Researcher: The chemical problem is to grip a surface where greasy side chains lie among charged ones and exposed backbone, covering the first without stranding the polar groups. Our target is a MoaD/ThiS family protein from Zooshikella, and the binder is a nanobody.

Target sequence: MKLTVFLQGQLRHLIGKDEVVLSLPTPSLSVALHMLCELPFGSRLLAQDGSISPSILFFLGDQQICATDDVSFKHGDTLTLLSPISGG

Starting nanobody: QVKLQQSGGGLVQPGGSLRLSCAASESIDNIYDMGWYRQAPGNQRELVATIYSVGAEIYADSVKGRFTISRDNAKNTVYLQMNNLEPGDTAVYYCNLVLRPGPDDYIPYWGQGTQVTVSS

Predicted structure:
Amino acid sequence: MKLTVFLQGQLRHLIGKDEVVLSLPTPSLSVALHMLCELPFGSRLLAQDGSISPSILFFLGDQQICATDDVSFKHGDTLTLLSPISGG
Amino acid sequence: QVKLQQSGGGLVQPGGSLRLSCAASESIDNIYDMGWYRQAPGNQRELVATIYSVGAEIYADSVKGRFTISRDNAKNTVYLQMNNLEPGDTAVYYCNLVLRPGPDDYIPYWGQGTQVTVSS
């Protein structure tokens, strides 16, 4: 299954890319996040303790979700990662 | 010492398709990513597409929806399927492979280049 992941806000600026396509072996949020953390910009997704940074917002389509939610992606779903500037 | 052998370029009419191939000379552990770059005369080399060993793909905006990168792990070969080609796609296309033998150790290798020309 292929999932399009959009990078927005400060993430887009810091990384220089606004989109990544993931070939998910399992259509789950946890697998998607693990794969994203292996990419060159993956360290920017993590807090110092190794957990997903609380400053990053996640959206399934237009619906905000938590990084720890048990999400199973369906065909046509998109995931958006947003690092808002105002929260610092 | 990794050698990259490219093939599949050529001359094609607008709207046509080509498939580029790039094979590593030997079986290689620690591949971080493989990808394609292109350079037209008078321009800097630009990223076309990258595929990461973890399974992520990144495309340049100008090729999204038209080009597809893929990898055959058993053959250490990366492919670029180029559909609906435009004259602006004319360039020398370079295969790239990056090894990551350690957490902060990235070693890039480049293919020899393959000419792609889109002209009526």

Modeller: Every structure and verdict here is computed, and no affinity is measured. Numbering runs sequentially along each chain rather than by an antibody scheme. Replacements are always in the nanobody, and each design builds on the incumbent, the best so far.

Researcher: What about I58M with P101D? In CDR2, I58 rests against target K17 and V20, while P101 in CDR3 has no stable partner.

Modeller: The pair is predicted to diminish binding. No reliable pose emerges, so contacts cannot explain it.

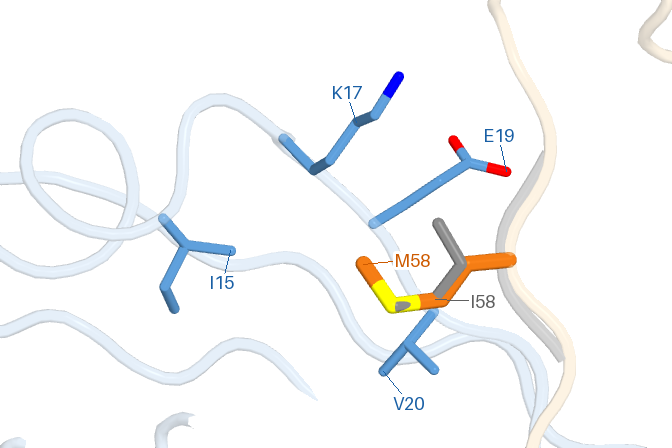
I58M near target K17, E19 and V20, with the old side chain gray, the new one orange and target residues blue. Here and below, any dashes link polar atoms that lie close in one sampled model; some don't hold up in repeat predictions, and the text doesn't count them.

Researcher: And D33E in CDR1, G55N in CDR2, and R100Y and Y106R in CDR3? Only G55 has a steady contact, a backbone hydrogen bond with target S23.

Modeller: These are predicted to boost binding, and all four enter the incumbent. N55 keeps that bond, while Y100 and nanobody I31 meet target P40, which nanobody Y32 leaves. An aromatic ring suits proline's nonpolar face, though no replacement can take sole credit.

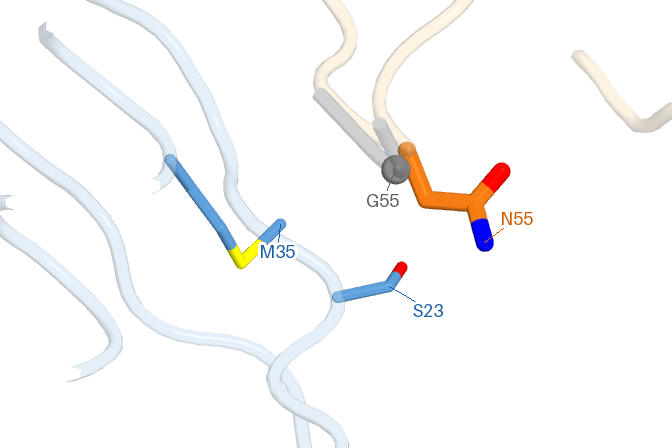
G55N beside target S23 and M35.

Researcher: Next, I31F and V54I? I31 touches target P40, and V54 touches M35 and L39.

Modeller: I expect them to diminish binding. I54 adds target E38 and nanobody Y32 returns, but neither F31 nor Y100 holds P40. The extra bulk may displace the better packing.

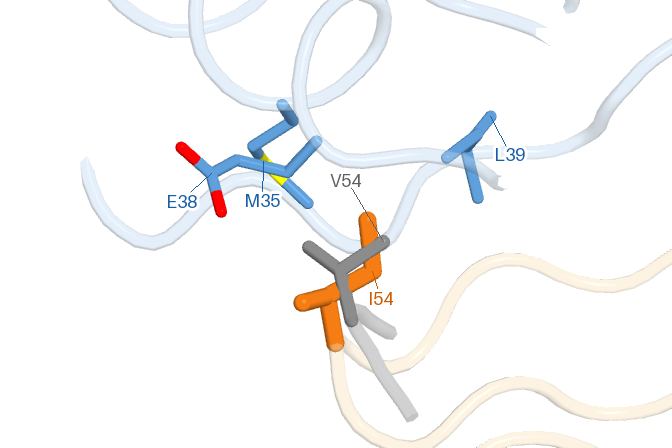
V54I among target M35, E38 and L39.

Researcher: Take I31R, V54E, N55L and Y100F. I31 and Y100 share target P40, V54 meets M35 and L39, and N55 bonds to S23.

Modeller: Predicted binding diminishes sharply, with no trustworthy pose. Two new charges at nonpolar contacts could be costly in this arrangement, but the replacements are inseparable.

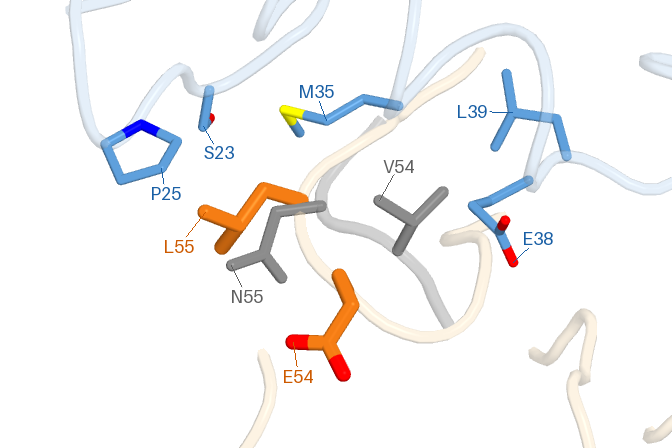
N55L and V54E near target S23, M35, E38 and L39.

Researcher: How about Y52V, N55R, A56L and I58L, all in CDR2? Y52 covers target L39 and P40, N55 bonds to S23, A56 grazes V20 through L22 and L39, and I58 meets K17 and V20.

Modeller: Together they are predicted to diminish binding greatly, leaving the placement uncertain. Valine probably cannot fill the ring's space, and leucine may crowd position 56.

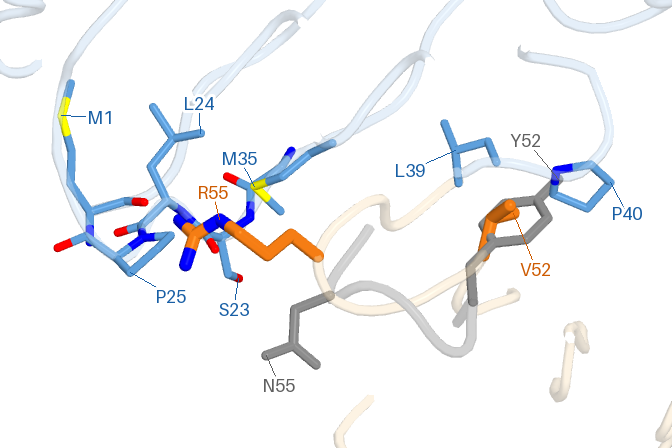
Y52V and N55R, overlaid on the earlier pose, near target S23, L39 and P40.

Researcher: Consider Y52I, N55D, E57V and Y100L. The tyrosines share target P40, Y52 also meets L39, and N55 bonds to S23. E57 has a salt bridge to K2 and a backbone bond with V21.

Modeller: The prediction is much diminished binding, without a dependable pose. Removing two rings and a charge partner plausibly costs too much.

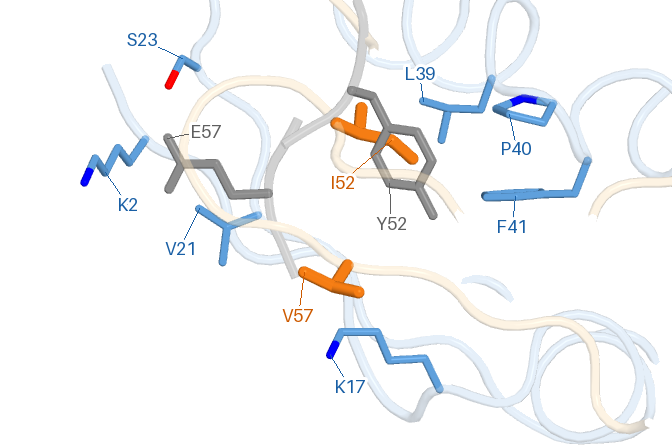
Y52I and E57V near target K2, V21, L39 and P40.

Researcher: What of E57Y, at that K2 and V21 contact, with G102S at a CDR3 position lacking steady partners?

Modeller: They are predicted to diminish binding. Y57 keeps the backbone bond, leans on target V21 and hydrogen-bonds to K2, while nanobody I31 loses P40. A neutral hydroxyl may serve lysine less well than a carboxylate.

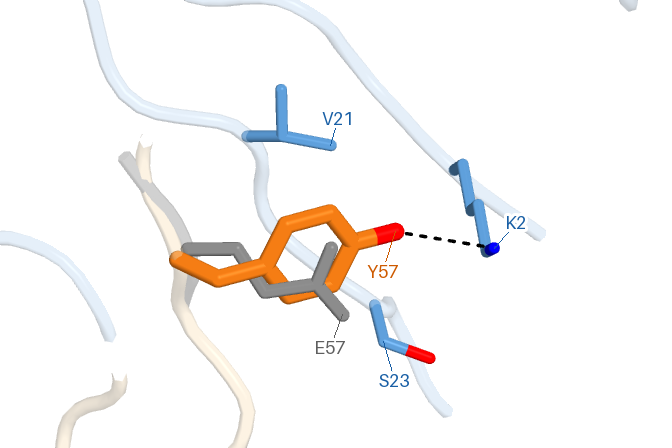
E57Y beside target K2, V21 and S23.

Researcher: Suppose E57Y comes instead with N55G, at the bond to target S23?

Modeller: Again, predicted binding diminishes. Both backbone bonds survive and Y57 contacts target K2 and V21, but nanobody V54 loses M35. The missing salt bridge, common to both designs, is a reasonable suspect.

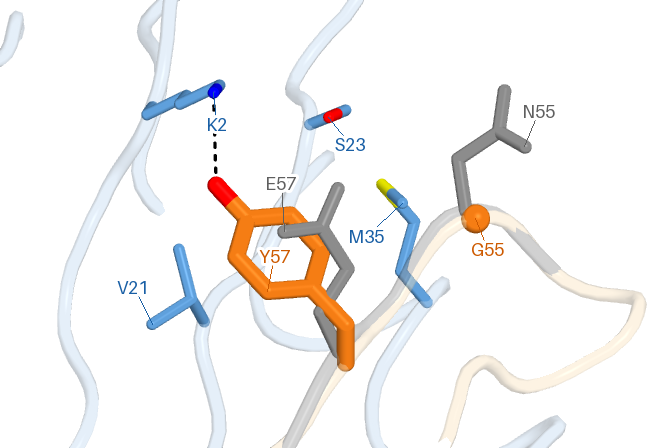
E57Y and N55G near target K2, V21, S23 and M35.

Researcher: And I31A with Y52F? Both old residues touch target P40, and Y52 also touches L39.

Modeller: This combination is predicted to diminish binding. F52 keeps both contacts, whereas A31 loses P40 and nanobody Y32 moves in. Either the shorter side chain or the missing hydroxyl could matter.

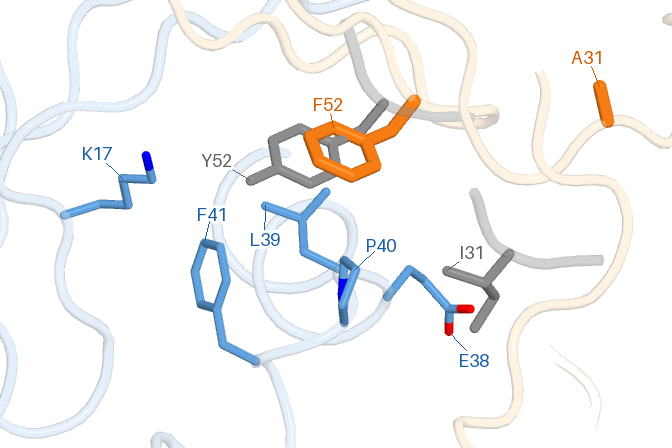
Y52F and I31A near target L39, P40 and F41.

Researcher: Now I58M with D104R? I58 lies against target K17 and V20; D104 in CDR3 holds nothing steadily.

Modeller: They are predicted to boost binding, and both join the incumbent. The pose shifts: M58 meets target E19, and nanobody L47, T50 and Y52 gather around K17. Y52 leaves P40, and V54 leaves M35 and L39. R104 only brushes target L14 and R44, so the gain may come from enclosing the lysine's long carbon chain.

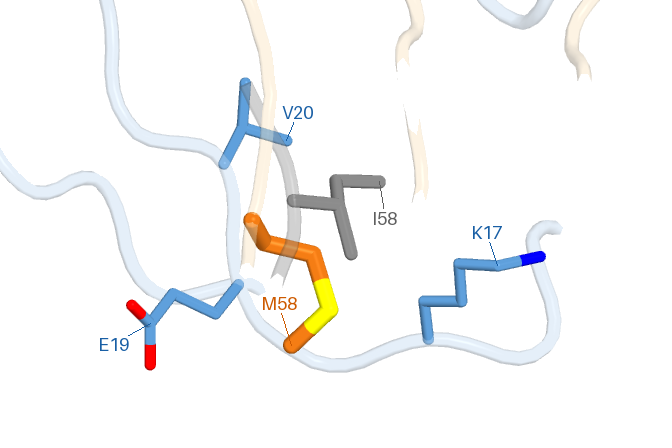
I58M near target K17, E19 and V20.

Researcher: What happens with P101D and P108D? Neither CDR3 proline has a lasting target contact.

Modeller: Binding is predicted to diminish steeply, and no credible pose remains. Proline restricts the backbone, so losing both, or P108 in particular, might loosen the loop.

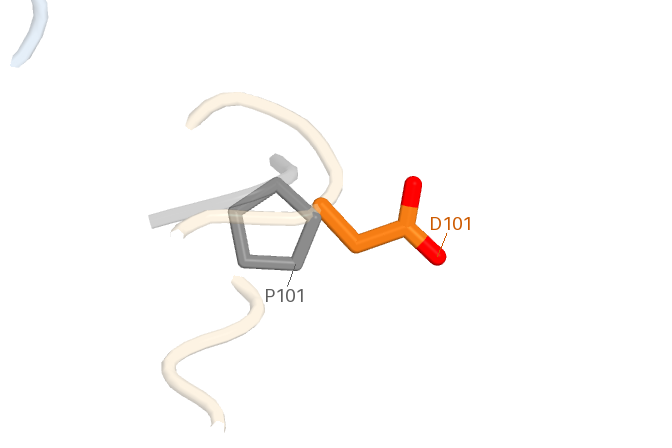
P101D overlaid on the earlier pose, with no target residue close enough to draw.

Researcher: Then N30S and P103E? N30 in CDR1 skims target E38, L39 and P40, and P103's backbone hydrogen-bonds to R44.

Modeller: Diminished binding is the prediction. Neither new residue holds the target, and the nanobody slides from K17 back toward M35, L39 and P40. The proline may help present the backbone to R44.

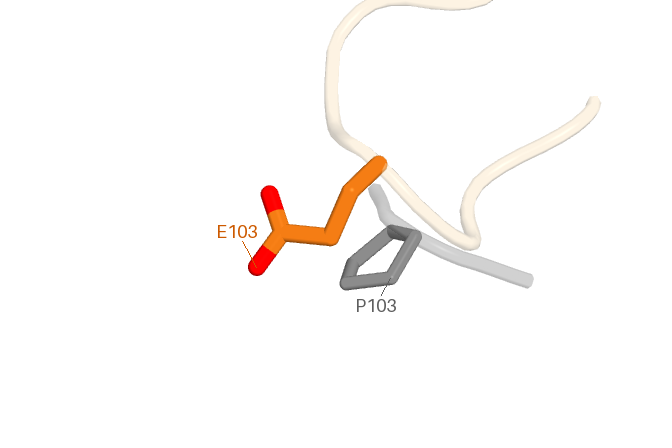
P103E, with the old binder overlaid on the new pose and no target residue close enough to draw.

Researcher: How do Y32W and E57V fare? Y32 just reaches target P40, while E57 pairs with K2 and V21.

Modeller: They are predicted to diminish binding substantially, with no convincing pose. Valine cannot form the salt bridge, though tryptophan's bulk may also interfere.

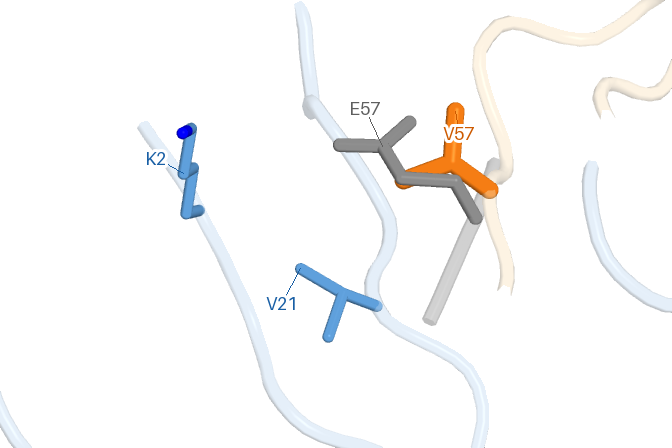
E57V beside target K2 and V21.

Researcher: What about Y32M and Y100S? Y32 grazes target P40. Y100 now lies against P40, F41 and R44 and hydrogen-bonds to I15's backbone.

Modeller: Expect greatly diminished binding. Neither new residue keeps a contact, and the pose moves, breaking the hold on target K17, including nanobody E33's salt bridge. Serine is probably too short to stand in for tyrosine's ring and distant hydroxyl.

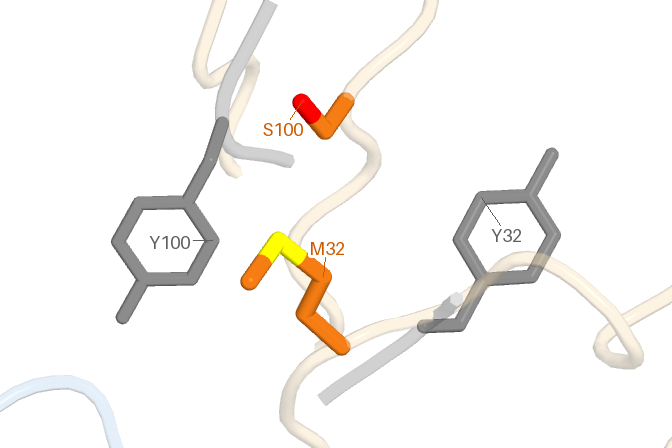
Y100S and Y32M, with the old binder overlaid on the new pose and no target residue close enough to draw.

Researcher: And V54E with P101D? Neither old residue has a steady target partner in the incumbent.

Modeller: The pair is predicted to boost binding, so the incumbent takes both. E54 stays free, D101 just reaches target R44, and nanobody E33 adds packing against K17. Attraction to the arginine might help, but the contacts explain little. Both replacements appeared in losing designs, so context evidently matters.

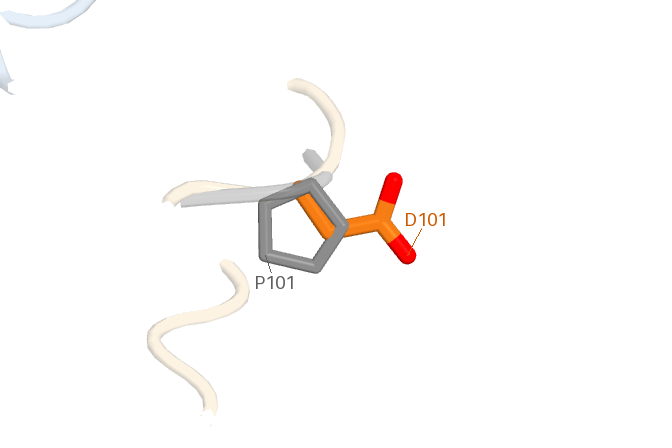
P101D, with no target residue close enough to draw.

Researcher: Consider T50S, Y52F, N55I and D101F. T50 touches target K17, N55 bonds to S23, and D101 brushes R44. Y52 now contacts K17, V20, L39 and F41 and hydrogen-bonds to E19's backbone.

Modeller: Predicted binding diminishes markedly, and the pose is unresolved. Phenylalanine at 52 cannot make that hydrogen bond, one possible cause among several.

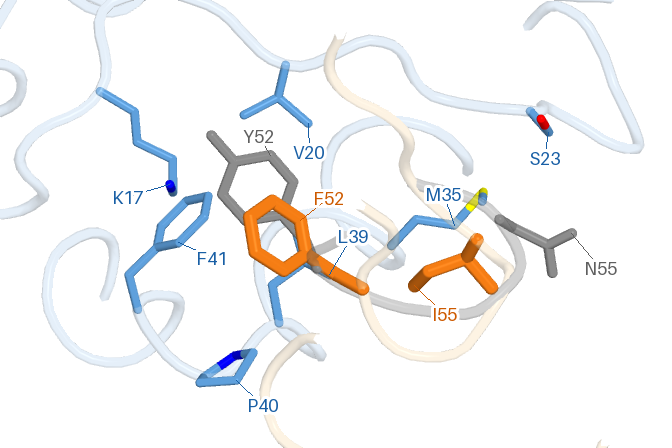
Y52F and N55I near target K17, V20, S23, L39 and F41.

Researcher: What of I31L, Y32R, Y100T and G102I? The first two skim target P40, Y100 spans I15, P40, F41 and R44, and G102's backbone bonds to R44.

Modeller: These are predicted to diminish binding severely, giving no reliable placement. Threonine lacks tyrosine's reach, and isoleucine may not tolerate the glycine's backbone shape.

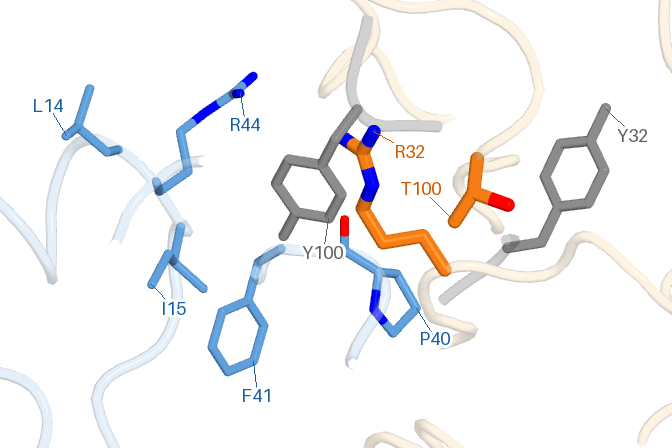
Y100T and Y32R, overlaid on the earlier pose, near target I15, P40, F41 and R44.

Researcher: How about E33Q, Y100R, D101E and R104Y? E33 touches target P40 and salt-bridges K17, Y100 holds the same patch, and D101 and R104 graze R44.

Modeller: A large drop is expected: binding diminishes and no pose is dependable. Glutamine gives up the charge pair, and arginine at 100 could repel target R44.

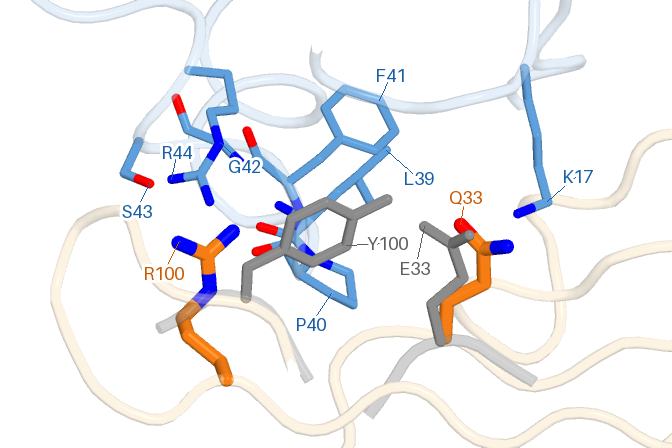
Y100R and E33Q, overlaid on the earlier pose, near target K17, P40, F41 and R44.

Researcher: And Y32I, Y52V, N55Q and E57L? Y32 brushes target P40, Y52 sits among K17, E19, V20, L39 and F41, N55 bonds to S23, and E57 pairs with K2 and V21.

Modeller: They are predicted to diminish binding heavily, with no settled pose. Losing both the central ring and the K2 charge partner is a likely cause.

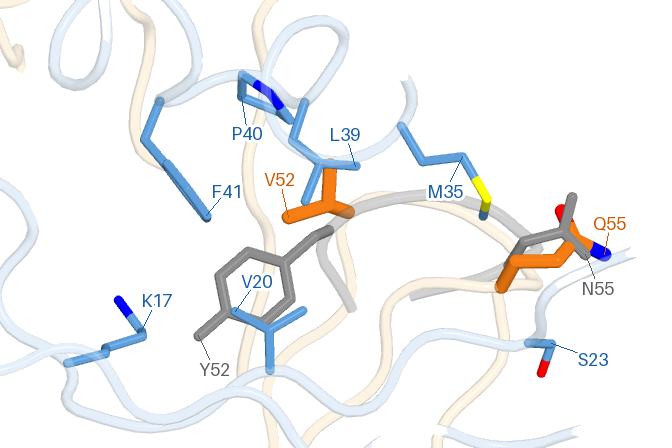
Y52V and N55Q, overlaid on the earlier pose, near target K17, V20, S23, L39 and F41.

Researcher: Which design comes out best, and what does this target want?

Modeller: The incumbent carries D33E, V54E, G55N, I58M, R100Y, P101D, D104R and Y106R. It is predicted to bind far better than the start, though its interface is only moderately certain.

Final nanobody: QVKLQQSGGGLVQPGGSLRLSCAASESIDNIYEMGWYRQAPGNQRELVATIYSENAEMYADSVKGRFTISRDNAKNTVYLQMNNLEPGDTAVYYCNLVLYDGPRDRIPYWGQGTQVTVSS

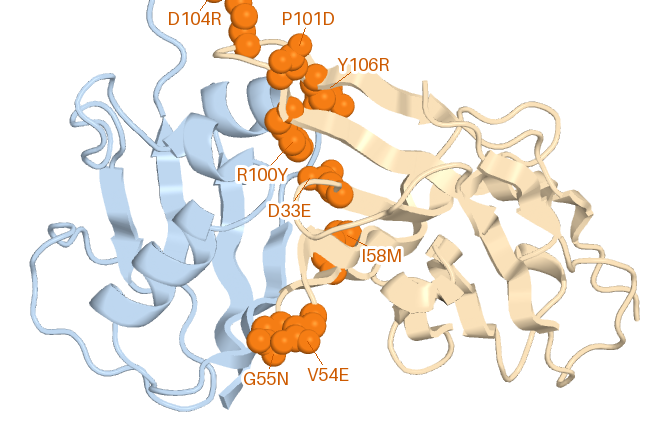
The final complex, with the target pale blue, the binder pale orange and side chains that differ from the start as orange spheres.

Modeller: The predictions favor tyrosines at nanobody positions 52 and 100, whose rings cover the target's L39, P40 and F41 patch while they hydrogen-bond to the backbone at E19 and I15. They favor glutamates at 33 and 57 opposite target K17 and K2, with L47 and T50 enclosing K17, and M58 and framework K64 meeting E19. Backbone bonds complete the grip: N55 and E57 pair with the target's strand at S23 and V21, while G102, P103 and D105 hold R44.

They disfavor replacing either tyrosine, neutralizing either glutamate, or disturbing CDR3's G102, P103 and P108. Every design changes several residues at once, so each of these preferences is an inference.